# Shaping a nanobody for a Mesorhizobium RNA-binding protein

The nanobody covers a mostly helical surface of its target, an RNA-binding protein from Mesorhizobium, where hydrophobic side chains lie beside polar and charged ones. All structures here are computer models, and effects on binding are predicted from them rather than measured.

Target sequence: MSLSRCRGVYWPADLNMLQRVFERLCTERRLAKKDRDQRDRLAMEVFQVFDDGTKDEAELLRAISKRRQA

Starting nanobody: EVKLVESGGGLVQPGGSLRLSCAASGGAFRLYAMGWYRQTPGKQRDLVADISSGGATNYGDSVKGRFTISRDNTKNTVYLQMNSLKPEDTAVYYCARGSGFLASGDPDDVDYWGQGTQVTVSS

Backbone model:
């Protein structure tokens, strides 16, 4: 696999972790399944923070839970 | 709102081929697992194939080696190439977007369904 394709390529273990982070944050933010636009925005944020270099589950949760408000 | 629109169904003879397409609008297509399910009257929707956001695939036992799922995240489209079609493949085929990022093969993990496209394999 070419190294030039690093964006959008995720190991299965990373996808599992990203899914756990996403679901936990949905619970924390009280995003029900009907809140689909908000859930999609959160999913994009989770992936963006991971792609920017935060690869640890606990660090992802902390970074995104702190989010835009200090 | 996410909408899934299937196309490519139809009538085909045994041994023939069809390619189904599912165009997704809205939402974050590239992040979610996508899949194809099929249903005959009186039965539940069964997995045909699904594909994770990272490209890992699962197939139903009856279609392995004959069907291929793929996705094109630049076109927000998922495909099902169906070869060596048999009469038992006759069903309504549904495109599905999962609730998560992984290909689970479980219809209970589907958040969005398309309207379905009929595939009929008959002489």
């Amino acid at each position: 696999m070419s190294l030039s394709r690093c964006r959008g390529v995720y190991w299965p273990a990373d996808l599992n972790m990203l899914q756990r982070v996403f679901e936990r944050l949905c619970t924390e933010r009280r995003l029900a399944k009907k809140d689909r636009d908000q859930r999609d925005r959160l999913a994009m944020e989770v992936f963006q923070v991971f792609d920017d270099g935060t690869k640890d589950e606990a660090e992802l949760l902390r970074a995104i839970s702190k989010r835009r408000q200090a | 709102e996410v909408k899934l629109v299937e196309s490519g169904g139809g009538l085909v003879q045994p041994g023939g081929s069809l390619r189904l397409s599912c165009a997704a609008s809205g939402g974050a297509f590239r992040l979610y697992a996508m899949g194809w399910y099929r249903q005959t009257p009186g039965k539940q929707r069964d997995l045909v194939a699904d594909i994770s956001s990272g490209g890992a695939t699962n197939y139903g036992d009856s279609v392995k080696g004959r069907f291929t799922i793929s996705r094109d995240n630049t076109k927000n489209t998922v495909y099902l190439q169906m070869n060596s079609l048999k009469p038992e493949d006759t069903a309504v085929y549904y495109c599905a977007r999962g609730s998560g990022f992984l290909a689970s093969g479980d219809p209970d993990d589907v958040d969005y369904w398309g309207q379905g496209t009929q595939v009929t394999v008959s002489s």

Numbering runs sequentially along each chain, without an antibody scheme. Residues belong to the binder unless assigned to the target. Each variant is compared with the parent sequence, the best design so far, and only improvements are carried forward.

## Variant 1

Are serine 53 to threonine, arginine 97 to histidine and glycine 100 to aspartate likely to harm binding? Arg97 forms a salt bridge with target Asp40; the others make only glancing contact.

Result: Yes, likely very harmful. No reliable binding pose emerges. Histidine, shorter and mostly uncharged, probably cannot keep the bridge, though its effect is not isolated.

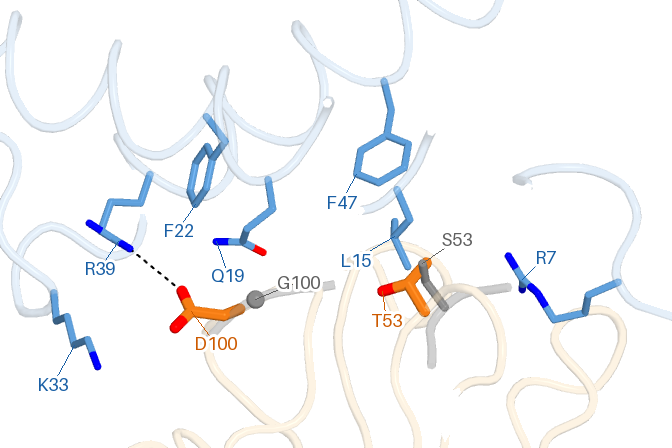
Serine 53 to threonine and glycine 100 to aspartate (old gray, new orange), with target Leu15, Gln19 and Phe47 (blue). Throughout, dashed lines are the polar contacts of just the one model drawn; only those that persist from model to model count as bonds in the text.

## Variant 2

How do alanine 28 to proline, serine 52 to threonine and glycine 54 to serine look for binding? Ala28 rests against target Met44; the others graze target Leu15.

Result: Promising: predicted binding improves, and this becomes the parent sequence. Pro28 contacts target Asp40 and Met44, Ser54 brushes the target's loop around Tyr10, and Asp109 gains a salt bridge to target Lys33. The broader contact may explain the gain.

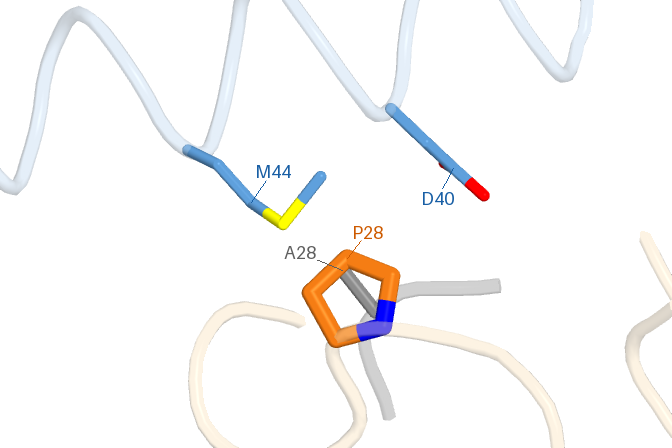
Alanine 28 to proline, with target Asp40 and Met44.

## Variant 3

Do tyrosine 32 to aspartate, serine 99 to glutamate and glycine 100 to leucine reduce affinity? Tyr32 hydrogen-bonds to target Asp40; the others skim the surface.

Result: Yes, predicted affinity drops sharply. The complex cannot be modelled convincingly. Asp32 may repel target Asp40, and losing glycine may strain the CDR3 loop.

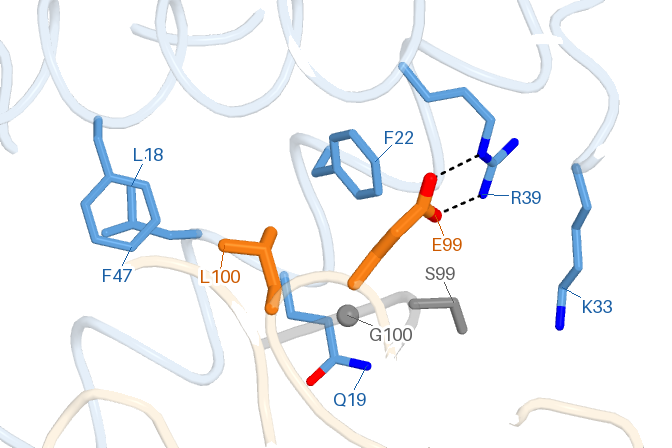
Serine 99 to glutamate and glycine 100 to leucine, with target Gln19, Phe22 and Arg39.

## Variant 4

Do arginine 30 to tyrosine, phenylalanine 101 to leucine and aspartate 111 to leucine tend to improve or spoil binding? Phe101 nestles among target Leu15, Leu18, Gln19, Phe22, Ala43 and Phe47. Arg30 grazes target Tyr10, and Asp111 makes a backbone hydrogen bond to target Arg36.

Result: They tend to spoil it in the model. Tyr30 and Leu111 add packing, but Leu101 loses target Leu15 and Ala43, suggesting that leucine underfills this hydrophobic patch.

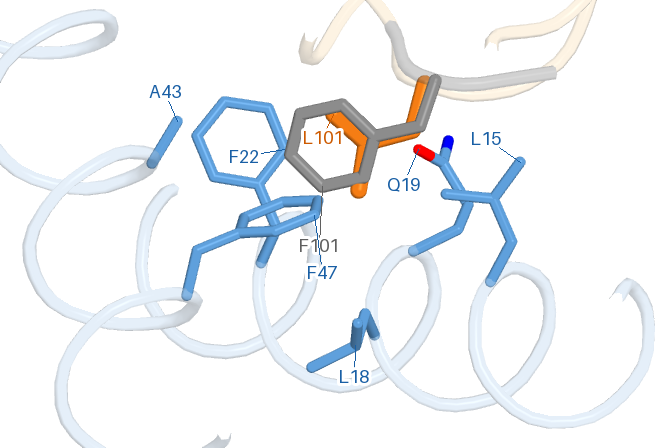
Phenylalanine 101 to leucine, with target Leu18, Phe22 and Phe47.

## Variant 5

Rate serine 53 to histidine, phenylalanine 101 to asparagine and tyrosine 112 to phenylalanine: helps, hurts, or neutral? Ser53 brushes target Tyr10 and Leu15, Phe101 fills the hydrophobic patch, and Tyr112 lies against target Arg36.

Result: Predicted to hurt badly. No dependable pose is found. Small, polar asparagine is plausibly a poor substitute for a ring among nonpolar neighbors.

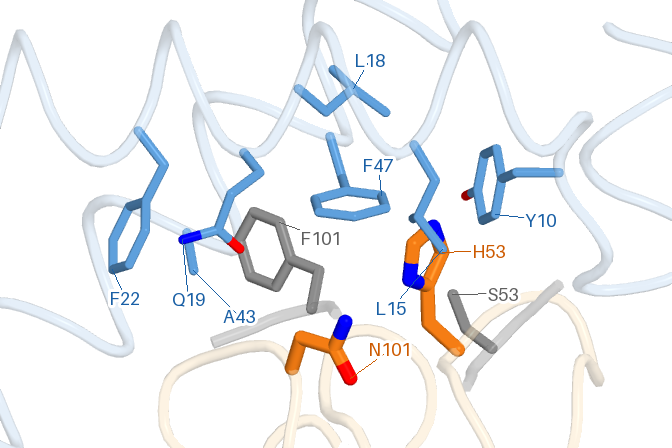
Phenylalanine 101 to asparagine and serine 53 to histidine, overlaid on the earlier pose, with target Leu15 and Phe47.

## Variant 6

With proline 28 to valine, threonine 52 to serine and serine 99 to glycine, does binding match, exceed or fall short of the parent sequence's? Pro28 contacts target Asp40 and Met44; the others touch only lightly.

Result: Predicted binding falls short. Val28 keeps both partners, but Asp109 loses its bridge to target Lys33, perhaps because glycine loosens CDR3.

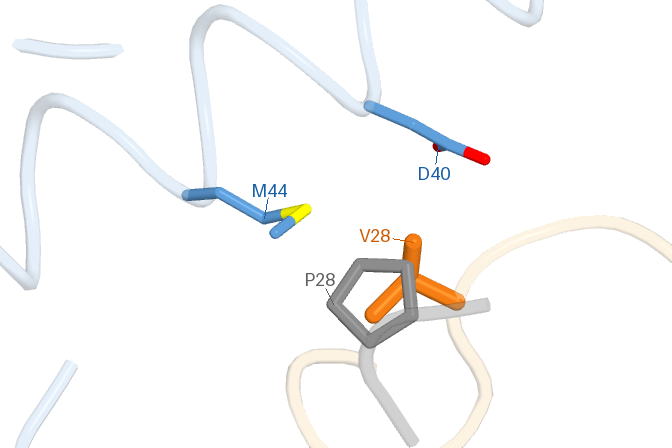
Proline 28 to valine, with target Asp40 and Met44.

## Variant 7

Are serine 54 to phenylalanine, serine 99 to aspartate and aspartate 111 to tyrosine likely to harm binding? Ser54 skims target Pro12, Ser99 skims target Lys33, and Asp111's backbone bonds to target Arg36.

Result: Yes, likely very harmful. The binder's placement becomes uncertain. A ring at position 54 may crowd the target's loop.

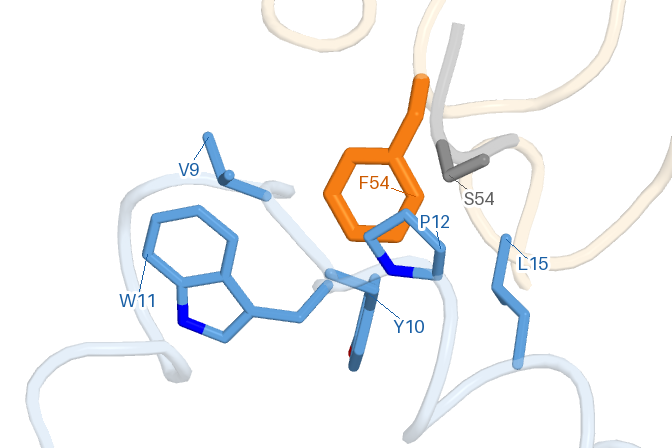
Serine 54 to phenylalanine, with target Tyr10, Trp11 and Pro12.

## Variant 8

How do leucine 31 to tyrosine, serine 53 to alanine and alanine 56 to serine look for binding? Leu31 contacts target Ala43, Met44 and Phe47, Ser53 grazes target Leu15, and Ala56 has no steady partner.

Result: Promising: modelled binding improves, and all three edits are kept. Tyr31 lies against target Met44 and Phe47, while Ala53 settles onto target Leu15, which may prefer a nonpolar neighbor. Ser54 also gains packing against target Trp11, and Asp111 a salt bridge to target Arg36.

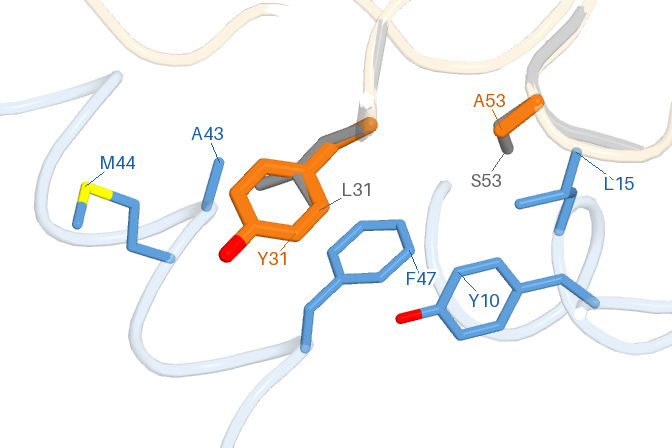
Leucine 31 to tyrosine and serine 53 to alanine, with target Leu15, Met44 and Phe47.

## Variant 9

Do arginine 30 to leucine, phenylalanine 101 to tyrosine and aspartate 111 to threonine reduce affinity? Arg30 now hydrogen-bonds to target Tyr10, Phe101 occupies the hydrophobic patch, and Asp111 pairs with target Arg36.

Result: Yes, computed affinity falls steeply. Tyr101 keeps the ring contacts and hydrogen-bonds to target Ala43's backbone. However, the Arg30 bond and Asp111 salt bridge disappear, and Pro28 and Ala53 lose packing. These losses probably outweigh the new bond.

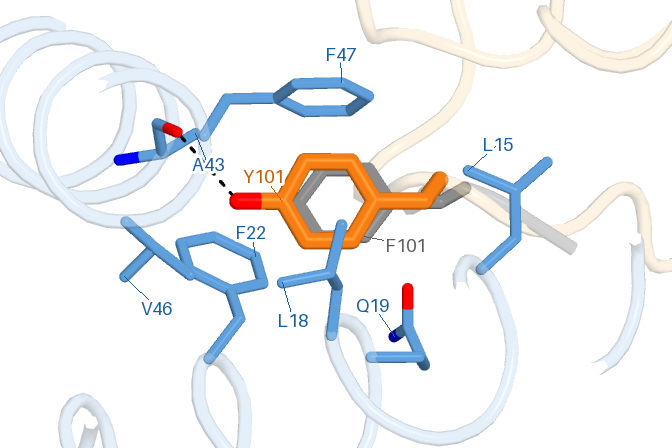
Phenylalanine 101 to tyrosine, with target Phe22, Ala43 and Phe47.

## Variant 10

Does proline 28 to methionine tend to improve or spoil binding? Pro28 sits against target Asp40 and Met44.

Result: It seems to do neither in the model, so proline stays. Met28 keeps only target Met44, suggesting that proline's other contact is dispensable.

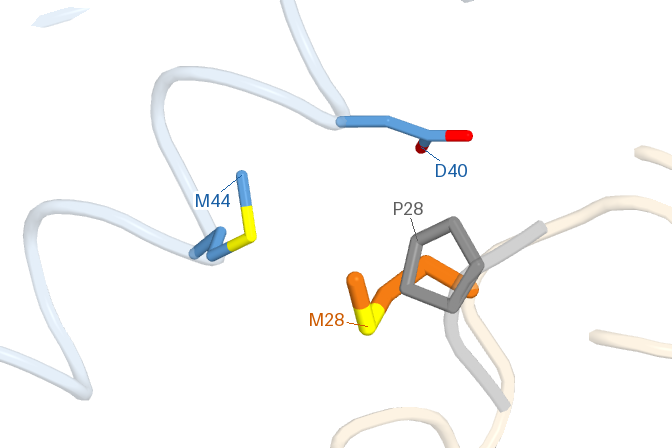
Proline 28 to methionine, with target Asp40 and Met44.

## Variant 11

Rate serine 99 to methionine, leucine 102 to tyrosine and aspartate 108 to glutamine: helps, hurts, or neutral? Leu102 lies along target Leu15, Asn16 and Gln19; the others brush target Lys33.

Result: Predicted to hurt. Met99 gains contacts with target Lys33 and Arg39, and Tyr102 hydrogen-bonds to target Pro12's backbone but leaves target Gln19. That lost packing, or removing a negative charge near the lysine, may be responsible.

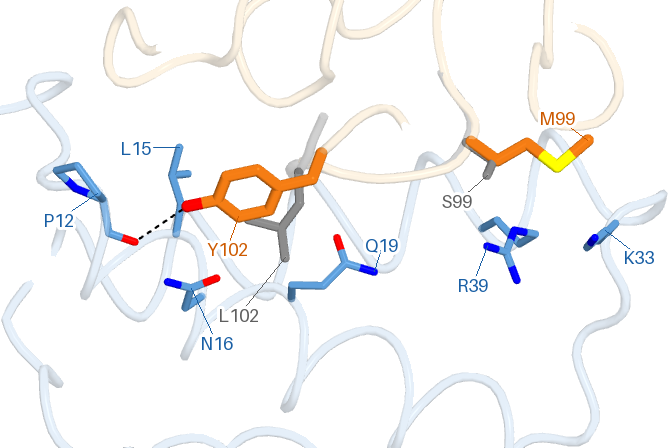
Leucine 102 to tyrosine and serine 99 to methionine, with target Pro12, Gln19 and Lys33.

## Variant 12

With proline 28 to asparagine, serine 54 to methionine and phenylalanine 101 to tyrosine, does binding match, exceed or fall short of the parent sequence's? Pro28 meets target Met44, Ser54 fits against target Trp11, Pro12 and Leu15, and Phe101 fills the patch.

Result: Predicted binding falls far short, with no trustworthy pose. Tyr101 again accompanies a large loss, hinting that its hydroxyl fits poorly, although Met54's bulk could also matter.

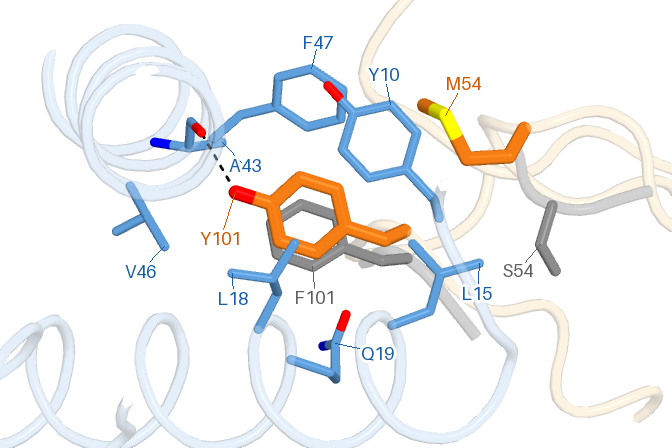
Phenylalanine 101 to tyrosine and serine 54 to methionine, with target Tyr10, Leu15 and Phe47.

## Variant 13

Is arginine 30 to glutamine likely to harm binding? Arg30 hydrogen-bonds to target Tyr10.

Result: No, likely neutral, and arginine stays. Gln30 makes no lasting contact, so that bond appears to contribute little.

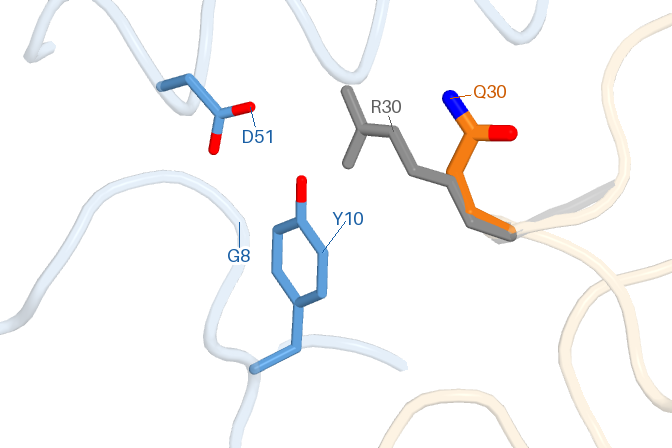
Arginine 30 to glutamine, with target Gly8, Tyr10 and Asp51.

## Variant 14

How do arginine 30 to tyrosine, serine 54 to tyrosine and leucine 102 to alanine look for binding? Arg30 and Ser54 meet the target's loop around Trp11, and Leu102 covers target Leu15, Asn16 and Gln19.

Result: Poor; predicted binding deteriorates greatly. Tyr54 contacts target Tyr10 and Leu15, but Ala102 offers only a backbone hydrogen bond to target Gln19. Ala53's packing and Asp111's salt bridge also vanish. Added bulk at 54 and missing bulk at 102 may both spoil the fit.

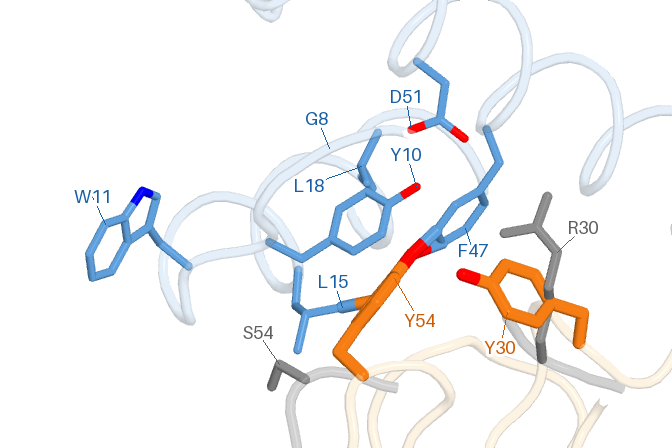
Serine 54 to tyrosine and arginine 30 to tyrosine, with target Tyr10, Trp11 and Leu15.

## Variant 15

Do tyrosine 31 to phenylalanine, phenylalanine 101 to aspartate and leucine 102 to phenylalanine reduce affinity? The original residues cover the target's hydrophobic face, including Met44, Phe47 and Leu15.

Result: Yes, expected affinity is much lower, and no clear pose emerges. Burying aspartate's charge in the hydrophobic patch is the likeliest cause.

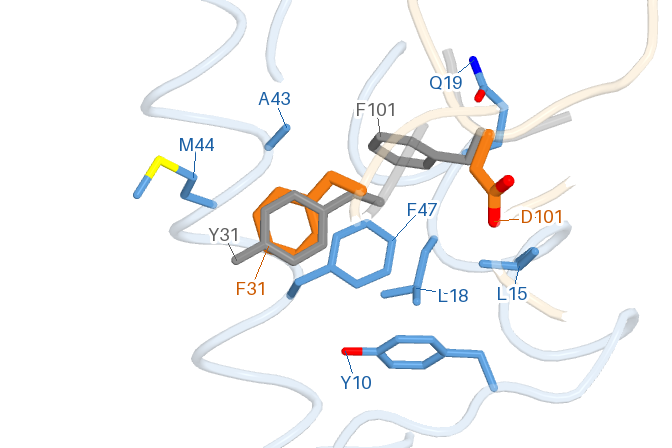
Tyrosine 31 to phenylalanine and phenylalanine 101 to aspartate, with target Leu18, Met44 and Phe47.

## Variant 16

Does tyrosine 112 to aspartate tend to improve or spoil binding? Tyr112 rests against target Arg36.

Result: Neither, by prediction, so tyrosine stays. Asp112 forms a salt bridge with target Arg36, but Arg97's like charge now lies near that arginine. Asp109's bridge and Asp111's backbone bond are lost, so gains and losses may cancel.

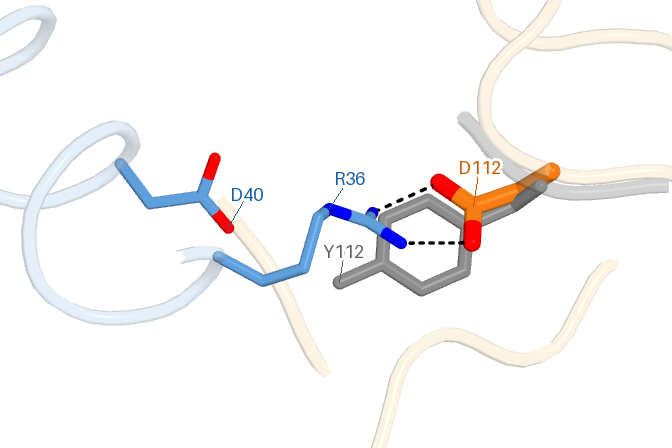
Tyrosine 112 to aspartate, with target Arg36 and Asp40.

## Variant 17

Rate phenylalanine 29 to histidine: helps, hurts, or neutral? Phe29, in CDR1, has no steady contact with the target.

Result: Predicted to help, and the edit is kept. His29 has no steady contact either, but Tyr32 gains packing against target Asp40 and Ala43, suggesting an indirect effect through CDR1's shape.

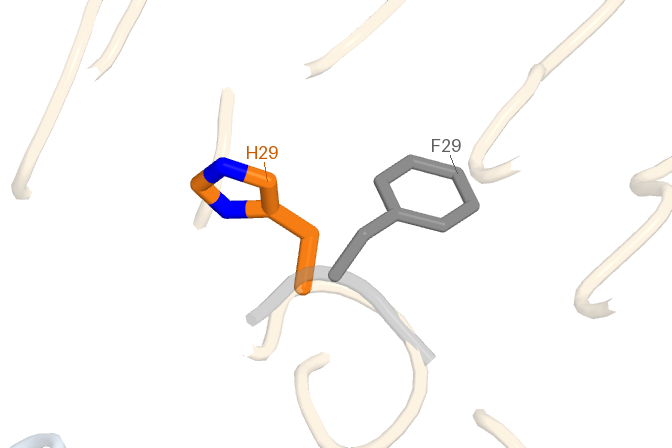
Phenylalanine 29 to histidine, with no target residue close enough to draw.

## What the target wants

Variant 17 is the best design overall, with far better predicted binding than the start. It combines the edits of variants 2, 8 and 17.

Final nanobody: EVKLVESGGGLVQPGGSLRLSCAASGGPHRYYAMGWYRQTPGKQRDLVADITASGSTNYGDSVKGRFTISRDNTKNTVYLQMNSLKPEDTAVYYCARGSGFLASGDPDDVDYWGQGTQVTVSS

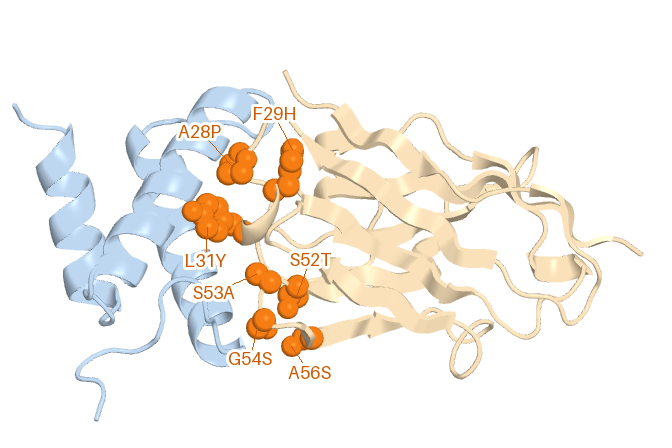
The final complex, target pale blue and binder pale orange, with side chains changed from the start as orange spheres.

The predictions favor a hydrophobic center: Phe101 against target Leu18, Phe22, Ala43 and Phe47, flanked by Leu102 on target Leu15 and Tyr31 on target Met44 and Phe47. They favor small residues at 53 and 54, beside target Leu15, and accept proline or methionine at 28.

Around this center, they favor complementary polar partners: Arg97 and Tyr32 for target Asp40, Asp109 for target Lys33, and Asp111 for target Arg36. Position 30 tolerates glutamine, and 112 aspartate.

They argue against smaller or more polar residues at 101, bulk at 54, and removing the partners of target Asp40. These cautions are inferences, since each comes from variants with several edits.